An antibody fragment against a helix-turn-helix protein

A tryptophan stood on a helix at one edge of the site, its broad ring beside a stretch rich in polar and acidic residues. It belonged to our target, a helix-turn-helix protein from Hyphomicrobiales, and our binder was an antibody Fv. The structures and the changes in binding were all computed, and none was measured.

The target: MDIQQRVGQNIKSARTAAGLSQWQLVARIEALAEDTGVDQSYLSGLEAGRRNPTLQTLWLVAQALGVPLTQITDDGAIQAPG

The starting binder: VH: QVQLTESGPGLVAPSQSLSITCTVSGFKLTYSDIHWVRQPPGKGLEWLVVIWHDGEVDYNSALKSRLSISKDNSKSQVFLKMNSLQTDDTAMYYCARISQSGYWGQGTTLTVSS VL: DIELTQSPATLSVTPGDSVSLSCRASQSVEGSLHWYQQKSHESPRLLIKYVELSASGIPSRFSGSGSGTDFTLSINSVETEDFGMYFCQQGKDDLFTFGGGTKLEIK

Numbering ran sequentially along each chain. At the start, the heavy chain lay against target Asp35, Gly37, Tyr42 and Arg51, and the light chain against target Trp23, Gln40 and Ser41. Each candidate was built on, and compared with, the best design so far, the current lead.

We began with light-chain p.Gly31His in CDR-L1, where glycine only grazed target Trp23 and Gln40. Carrying it, the binder was predicted to attach far more firmly, and it became the current lead. The histidine packed against target Trp23, probably supplying a ring surface that glycine lacked. Light-chain Tyr50 also engaged target Gln40, though some nearby contacts lapsed.

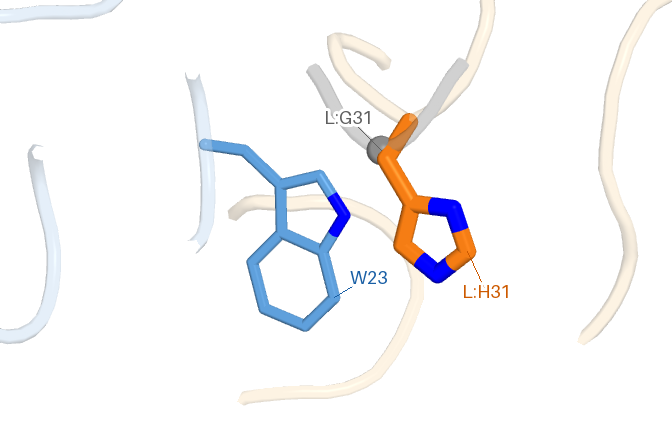
Light-chain p.Gly31His beside target Trp23, with the old side chain gray, the new one orange and target residues blue. In every panel, a dashed line is a polar contact in that particular model; the text counts only contacts that most of the models share.

Next door came light-chain p.Ser32Arg, replacing a serine that brushed target Gln40. The modelled grip loosened greatly, and the edit was dropped. Arginine reached target Gln22 and packed on Gln40, but light-chain Glu30 and Asp93 lost hydrogen bonds to the target. The long side chain may have displaced its neighbours.

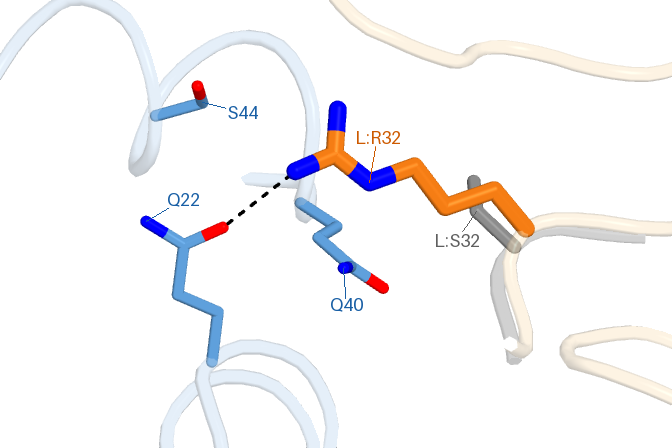
Light-chain p.Ser32Arg with target Gln22, Gln40 and Ser44.

One candidate paired heavy-chain p.Asp54Glu in CDR-H2 with light-chain p.Phe96Gly in CDR-L3. The aspartate had hydrogen-bonded to target Tyr42, and the phenylalanine had packed on target Ser41. Together they were expected to make binding much worse, so neither stayed. Glutamate kept the hydrogen bond and added packing on target Asn52, while glycine made no lasting contact. An emptied space was a plausible cost, but the edits were not separated.

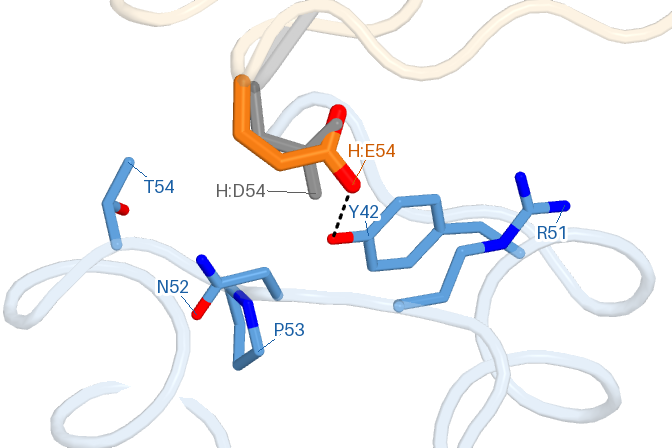
Heavy-chain p.Asp54Glu with target Tyr42, Arg51 and Asn52.

Light-chain p.Lys92Pro changed a CDR-L3 lysine that lightly touched target Gln40, Ser41 and Ser44. Here predicted binding fell, and the lysine remained. Proline held no contact, and light-chain Glu30 lost its hydrogen bond to target Gln40. Proline's rigid backbone may have reshaped the loop.

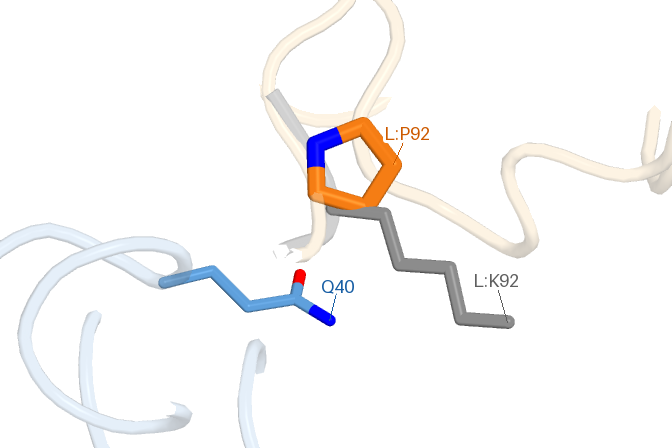
Light-chain p.Lys92Pro near target Gln40.

Then came light-chain p.Ser32His and p.Gly91His, where both old residues skimmed target Gln40 and the glycine also Ser41. This sequence was computed to bind far more loosely and was set aside. It gave no reliable bound structure, so crowding by the two rings was only a guess.

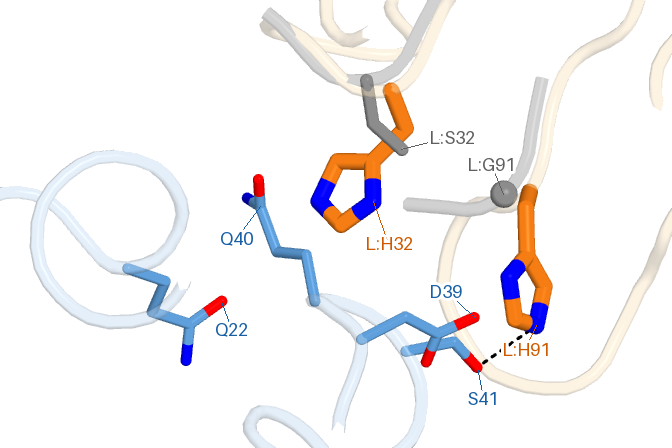
Light-chain p.Ser32His and p.Gly91His with target Gln22, Asp39, Gln40 and Ser41.

Heavy-chain p.Asp33Arg, at a CDR-H1 residue grazing target Gly37, arrived with light-chain p.Gly91Asp, beside target Gln40 and Ser41. Carrying both, the binder was predicted to attach much less firmly, and we kept neither. Arginine formed a salt bridge with target Asp39, but the new aspartate sat close to that same acid. Repulsion may have outweighed the bridge, and heavy-chain Gln100 also lost its hold on target Ala33 and Glu34.

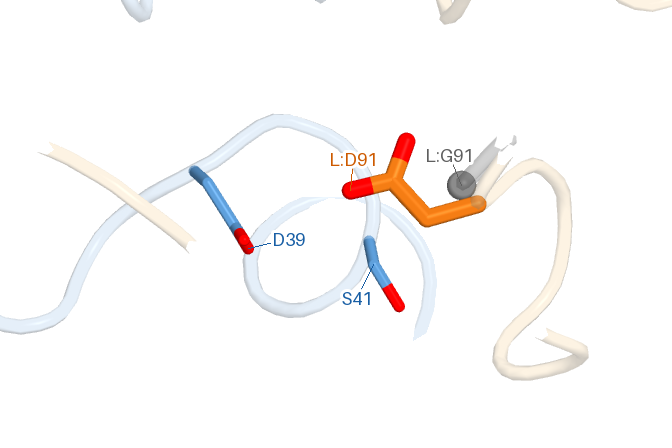
Light-chain p.Gly91Asp with target Asp39 and Ser41.

Another candidate combined heavy-chain p.Glu56Asp with light-chain p.Phe96Lys. The CDR-H2 glutamate had hovered by target Arg50, Arg51 and Asn52, while the phenylalanine rested on target Ser41. The predicted grip tightened, and both edits entered the current lead. The shorter aspartate formed a salt bridge with target Arg51, and the lysine formed one with target Asp39 while hydrogen-bonding to Ser41. Both matched opposite charges, so either or both could have helped.

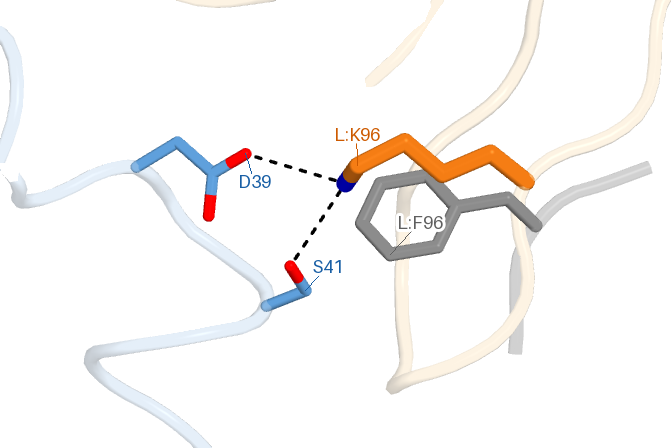
Light-chain p.Phe96Lys with target Asp39 and Ser41.

Heavy-chain p.Ser101Arg altered a CDR-H3 serine with no regular target contact. By prediction, it made the binder bind about the same, and it was not adopted. Arginine lay against target Glu34 without forming a salt bridge. Perhaps so flexible a contact earned little.

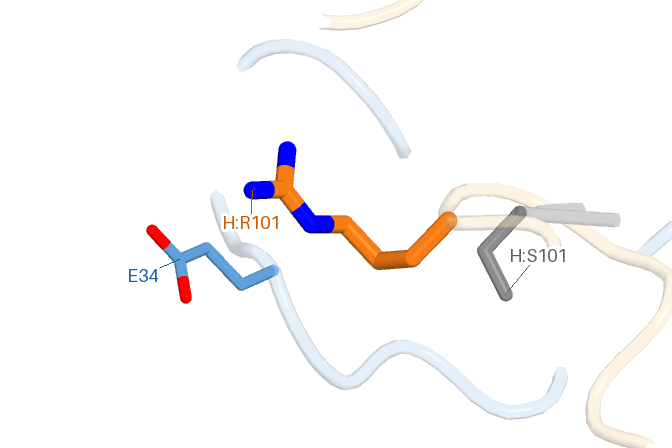
Heavy-chain p.Ser101Arg beside target Glu34.

In CDR-H1, heavy-chain p.Phe27Leu replaced a ring that just reached target Asp35. Here computed binding held roughly steady, and phenylalanine stayed. Leucine packed on target Asp35, and heavy-chain Ser32 gained a hydrogen bond to it. Either hydrophobic side chain apparently served.

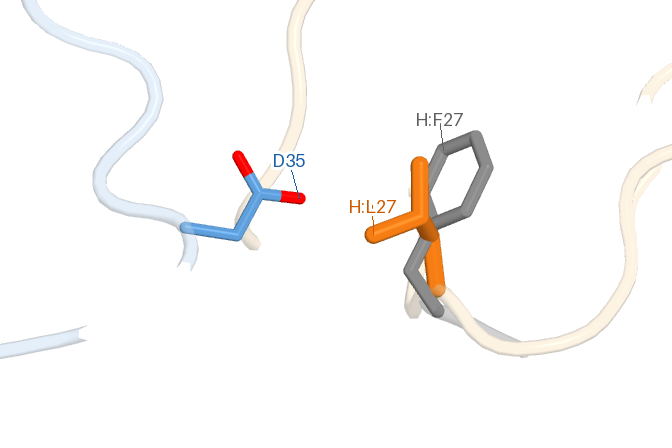
Heavy-chain p.Phe27Leu beside target Asp35.

Heavy-chain p.Asp54Trp revisited the aspartate that hydrogen-bonded to target Tyr42 and now packed on both Tyr42 and Asn52. The sequence was predicted to bind far more loosely and was discarded. No trustworthy bound structure emerged, though tryptophan was plausibly too large for a place that suited a short acid.

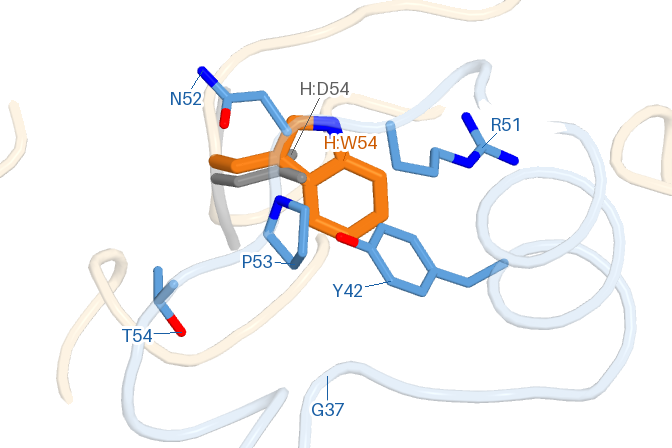
Heavy-chain p.Asp54Trp, laid onto the earlier design's pose, with target Tyr42, Arg51 and Asn52.

We then saw heavy-chain p.Tyr31Leu with p.Arg97Asn. The CDR-H1 tyrosine had contacted target Asp35, Gly37 and Gln56, and the CDR-H3 arginine had made a salt bridge with target Asp35. Carrying both, the binder was expected to attach about as firmly, leaving the current lead unchanged. Asparagine lost the bridge, while leucine still packed on target Asp35 and made backbone hydrogen bonds with Thr36 and Gly37. The bridge was either dispensable or compensated for.

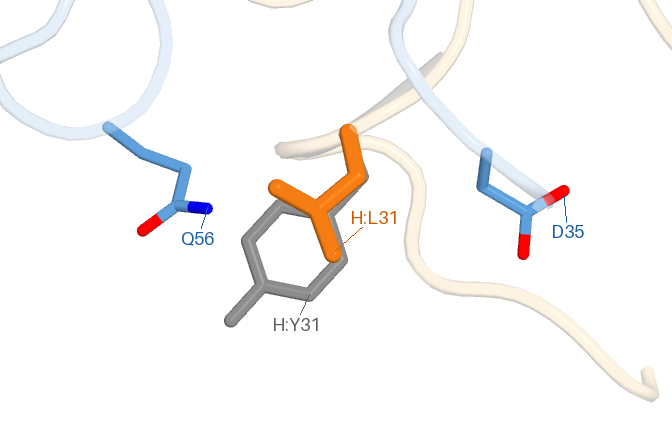
Heavy-chain p.Tyr31Leu with target Asp35 and Gln56.

Heavy-chain p.Asp33Ala came with light-chain p.Gly91Ser. The aspartate had brushed target Gly37 and Val38, and the glycine target Ser41. The modelled grip tightened, and this pair joined the current lead. Alanine still only grazed target Gly37, while serine packed on target Asp39 and restored a backbone hydrogen bond with Ser41. Light-chain Tyr50 also engaged target Glu30. Removing an acid near an acidic loop and filling a small gap were both plausible gains, though neither was tested alone.

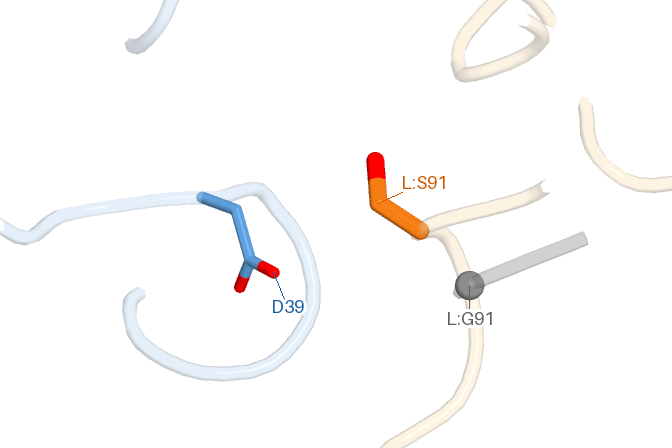
Light-chain p.Gly91Ser beside target Asp39.

Light-chain p.His31Ile and p.Asp94His changed the histidine on target Trp23 and a CDR-L3 aspartate that formed a salt bridge with target Arg51. They were predicted to make binding much worse and were left behind. Isoleucine still packed on target Trp23, but the new histidine merely skimmed target Ser41, and backbone hydrogen bonds to target Gly37 and Ser41 disappeared. The lost bridge was a likely cost, although losing the ring could also have mattered.

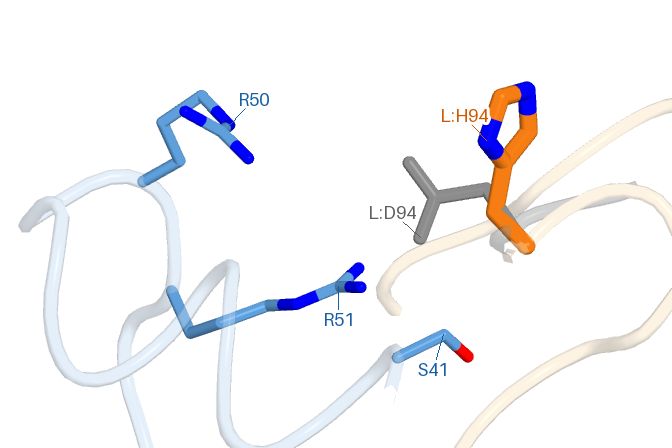
Light-chain p.Asp94His with target Ser41, Arg50 and Arg51.

Heavy-chain p.Ala33Ser and light-chain p.Ser91Tyr replaced the alanine near target Gly37 and the serine holding target Asp39 and Ser41. Here the edits lowered predicted binding, and the current lead stood. The new serine hydrogen-bonded to the backbone of target Gly37, but tyrosine kept only glancing contacts, and CDR-H2 lost some packing. As with histidine earlier, a ring at light-chain position 91 may have been too bulky.

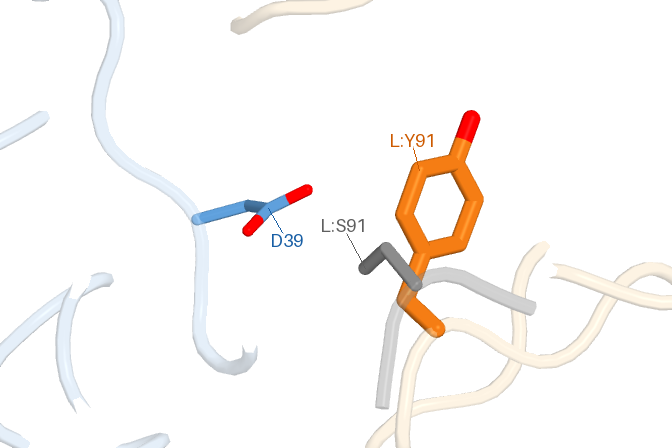
Light-chain p.Ser91Tyr beside target Asp39.

Heavy-chain p.Asp54Phe returned to the aspartate against target Tyr42 and Asn52. This sequence was computed to bind far more loosely and was not retained. Phenylalanine lost the hydrogen bond and scarcely reached target Asn52 and Thr54, while heavy-chain Tyr31 and His53 lost their bonds to target Gly37. Since glutamate had kept the bond in a candidate that also fell, size probably mattered alongside polarity.

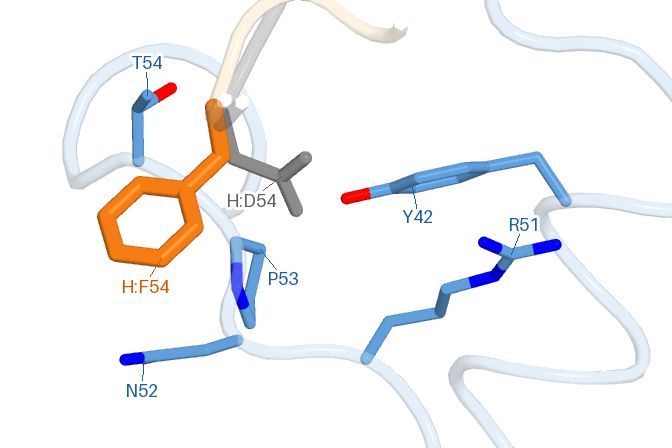
Heavy-chain p.Asp54Phe with target Tyr42, Asn52 and Thr54.

Heavy-chain p.Ala33Gln and p.Trp52His changed the alanine by target Gly37 and a CDR-H2 tryptophan spanning target Gly37, Asp39 and Tyr42. Carrying them, the binder was predicted to attach less firmly, so both were dropped. Glutamine hydrogen-bonded to the backbone of target Gly37, but histidine packed only on target Tyr42. The smaller ring may have covered too little, or glutamine may have crowded the loop.

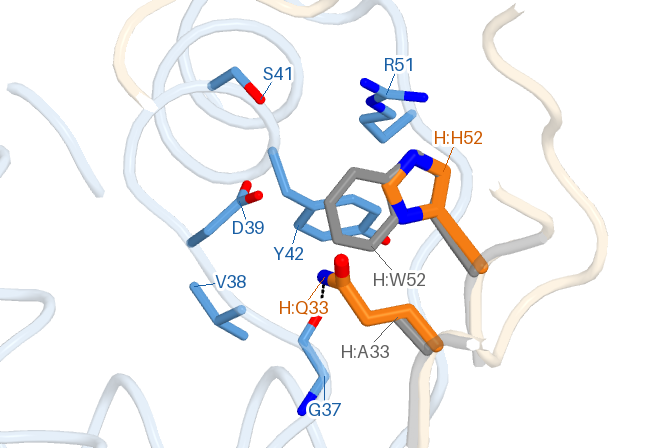
Heavy-chain p.Ala33Gln and p.Trp52His with target Gly37, Asp39 and Tyr42.

Heavy-chain p.Ser32Ala, at a serine grazing target Asp35 and Gly37, accompanied heavy-chain p.Asp56Lys, at the aspartate paired with target Arg51. The expected grip loosened, and the current lead remained. Alanine kept the same faint contacts, while lysine lost the salt bridge. A positive charge facing arginine was the likelier cause, though it was not isolated.

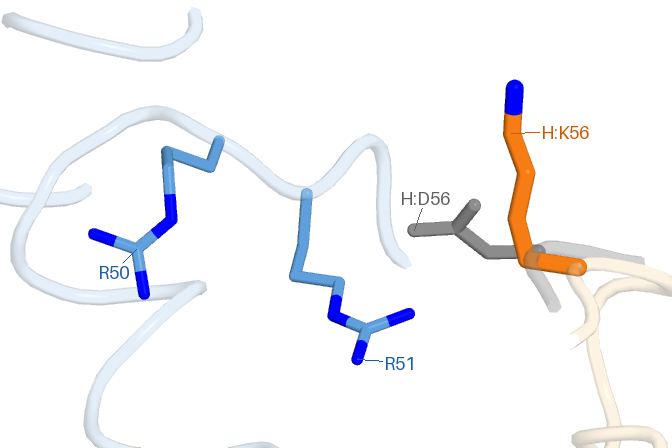
Heavy-chain p.Asp56Lys with target Arg50 and Arg51.

The best design overall thus carried heavy-chain p.Asp33Ala and p.Glu56Asp with light-chain p.Gly31His, p.Gly91Ser and p.Phe96Lys. It was predicted to bind far better than the start, with a confidently modelled interface.

Its sequence: VH: QVQLTESGPGLVAPSQSLSITCTVSGFKLTYSAIHWVRQPPGKGLEWLVVIWHDGDVDYNSALKSRLSISKDNSKSQVFLKMNSLQTDDTAMYYCARISQSGYWGQGTTLTVSS VL: DIELTQSPATLSVTPGDSVSLSCRASQSVEHSLHWYQQKSHESPRLLIKYVELSASGIPSRFSGSGSGTDFTLSINSVETEDFGMYFCQQSKDDLKTFGGGTKLEIK

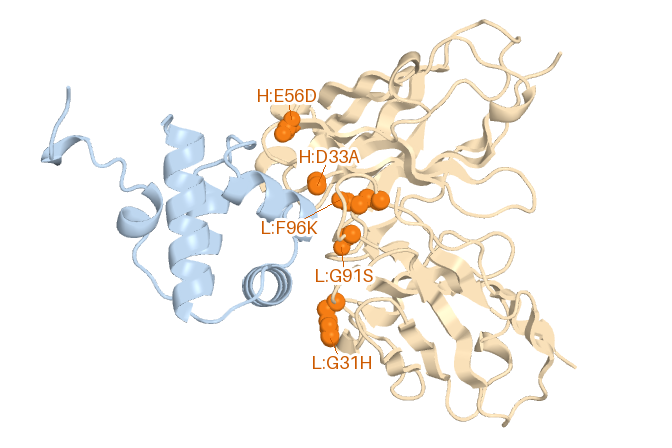
The whole final complex, with the target pale blue, the binder pale orange and side chains that differ from the start as orange spheres.

So what did this target want? The predictions favored rings on its broad surfaces: light-chain His31 against target Trp23, the clearest gain from a single edit, and heavy-chain Trp52 across target Gly37, Asp39 and Tyr42. Heavy-chain His53 and light-chain Tyr50 also carried the interface, but were never varied. Beside target Tyr42, the preference was for a short aspartate at heavy-chain position 54.

The predictions also favored matched charges, with heavy-chain Asp56 and Asp58 and light-chain Asp94 around target Arg51, and light-chain Lys96 facing target Asp39. Small residues did best at heavy-chain position 33 and light-chain positions 32 and 91, although much of this evidence came from paired edits. They argued against bulk at those positions, aromatics at heavy-chain position 54, proline at light-chain position 92, and like charges beside target Asp39 or Arg51. A new contact alone was a poor guide, especially when neighbouring residues lost theirs.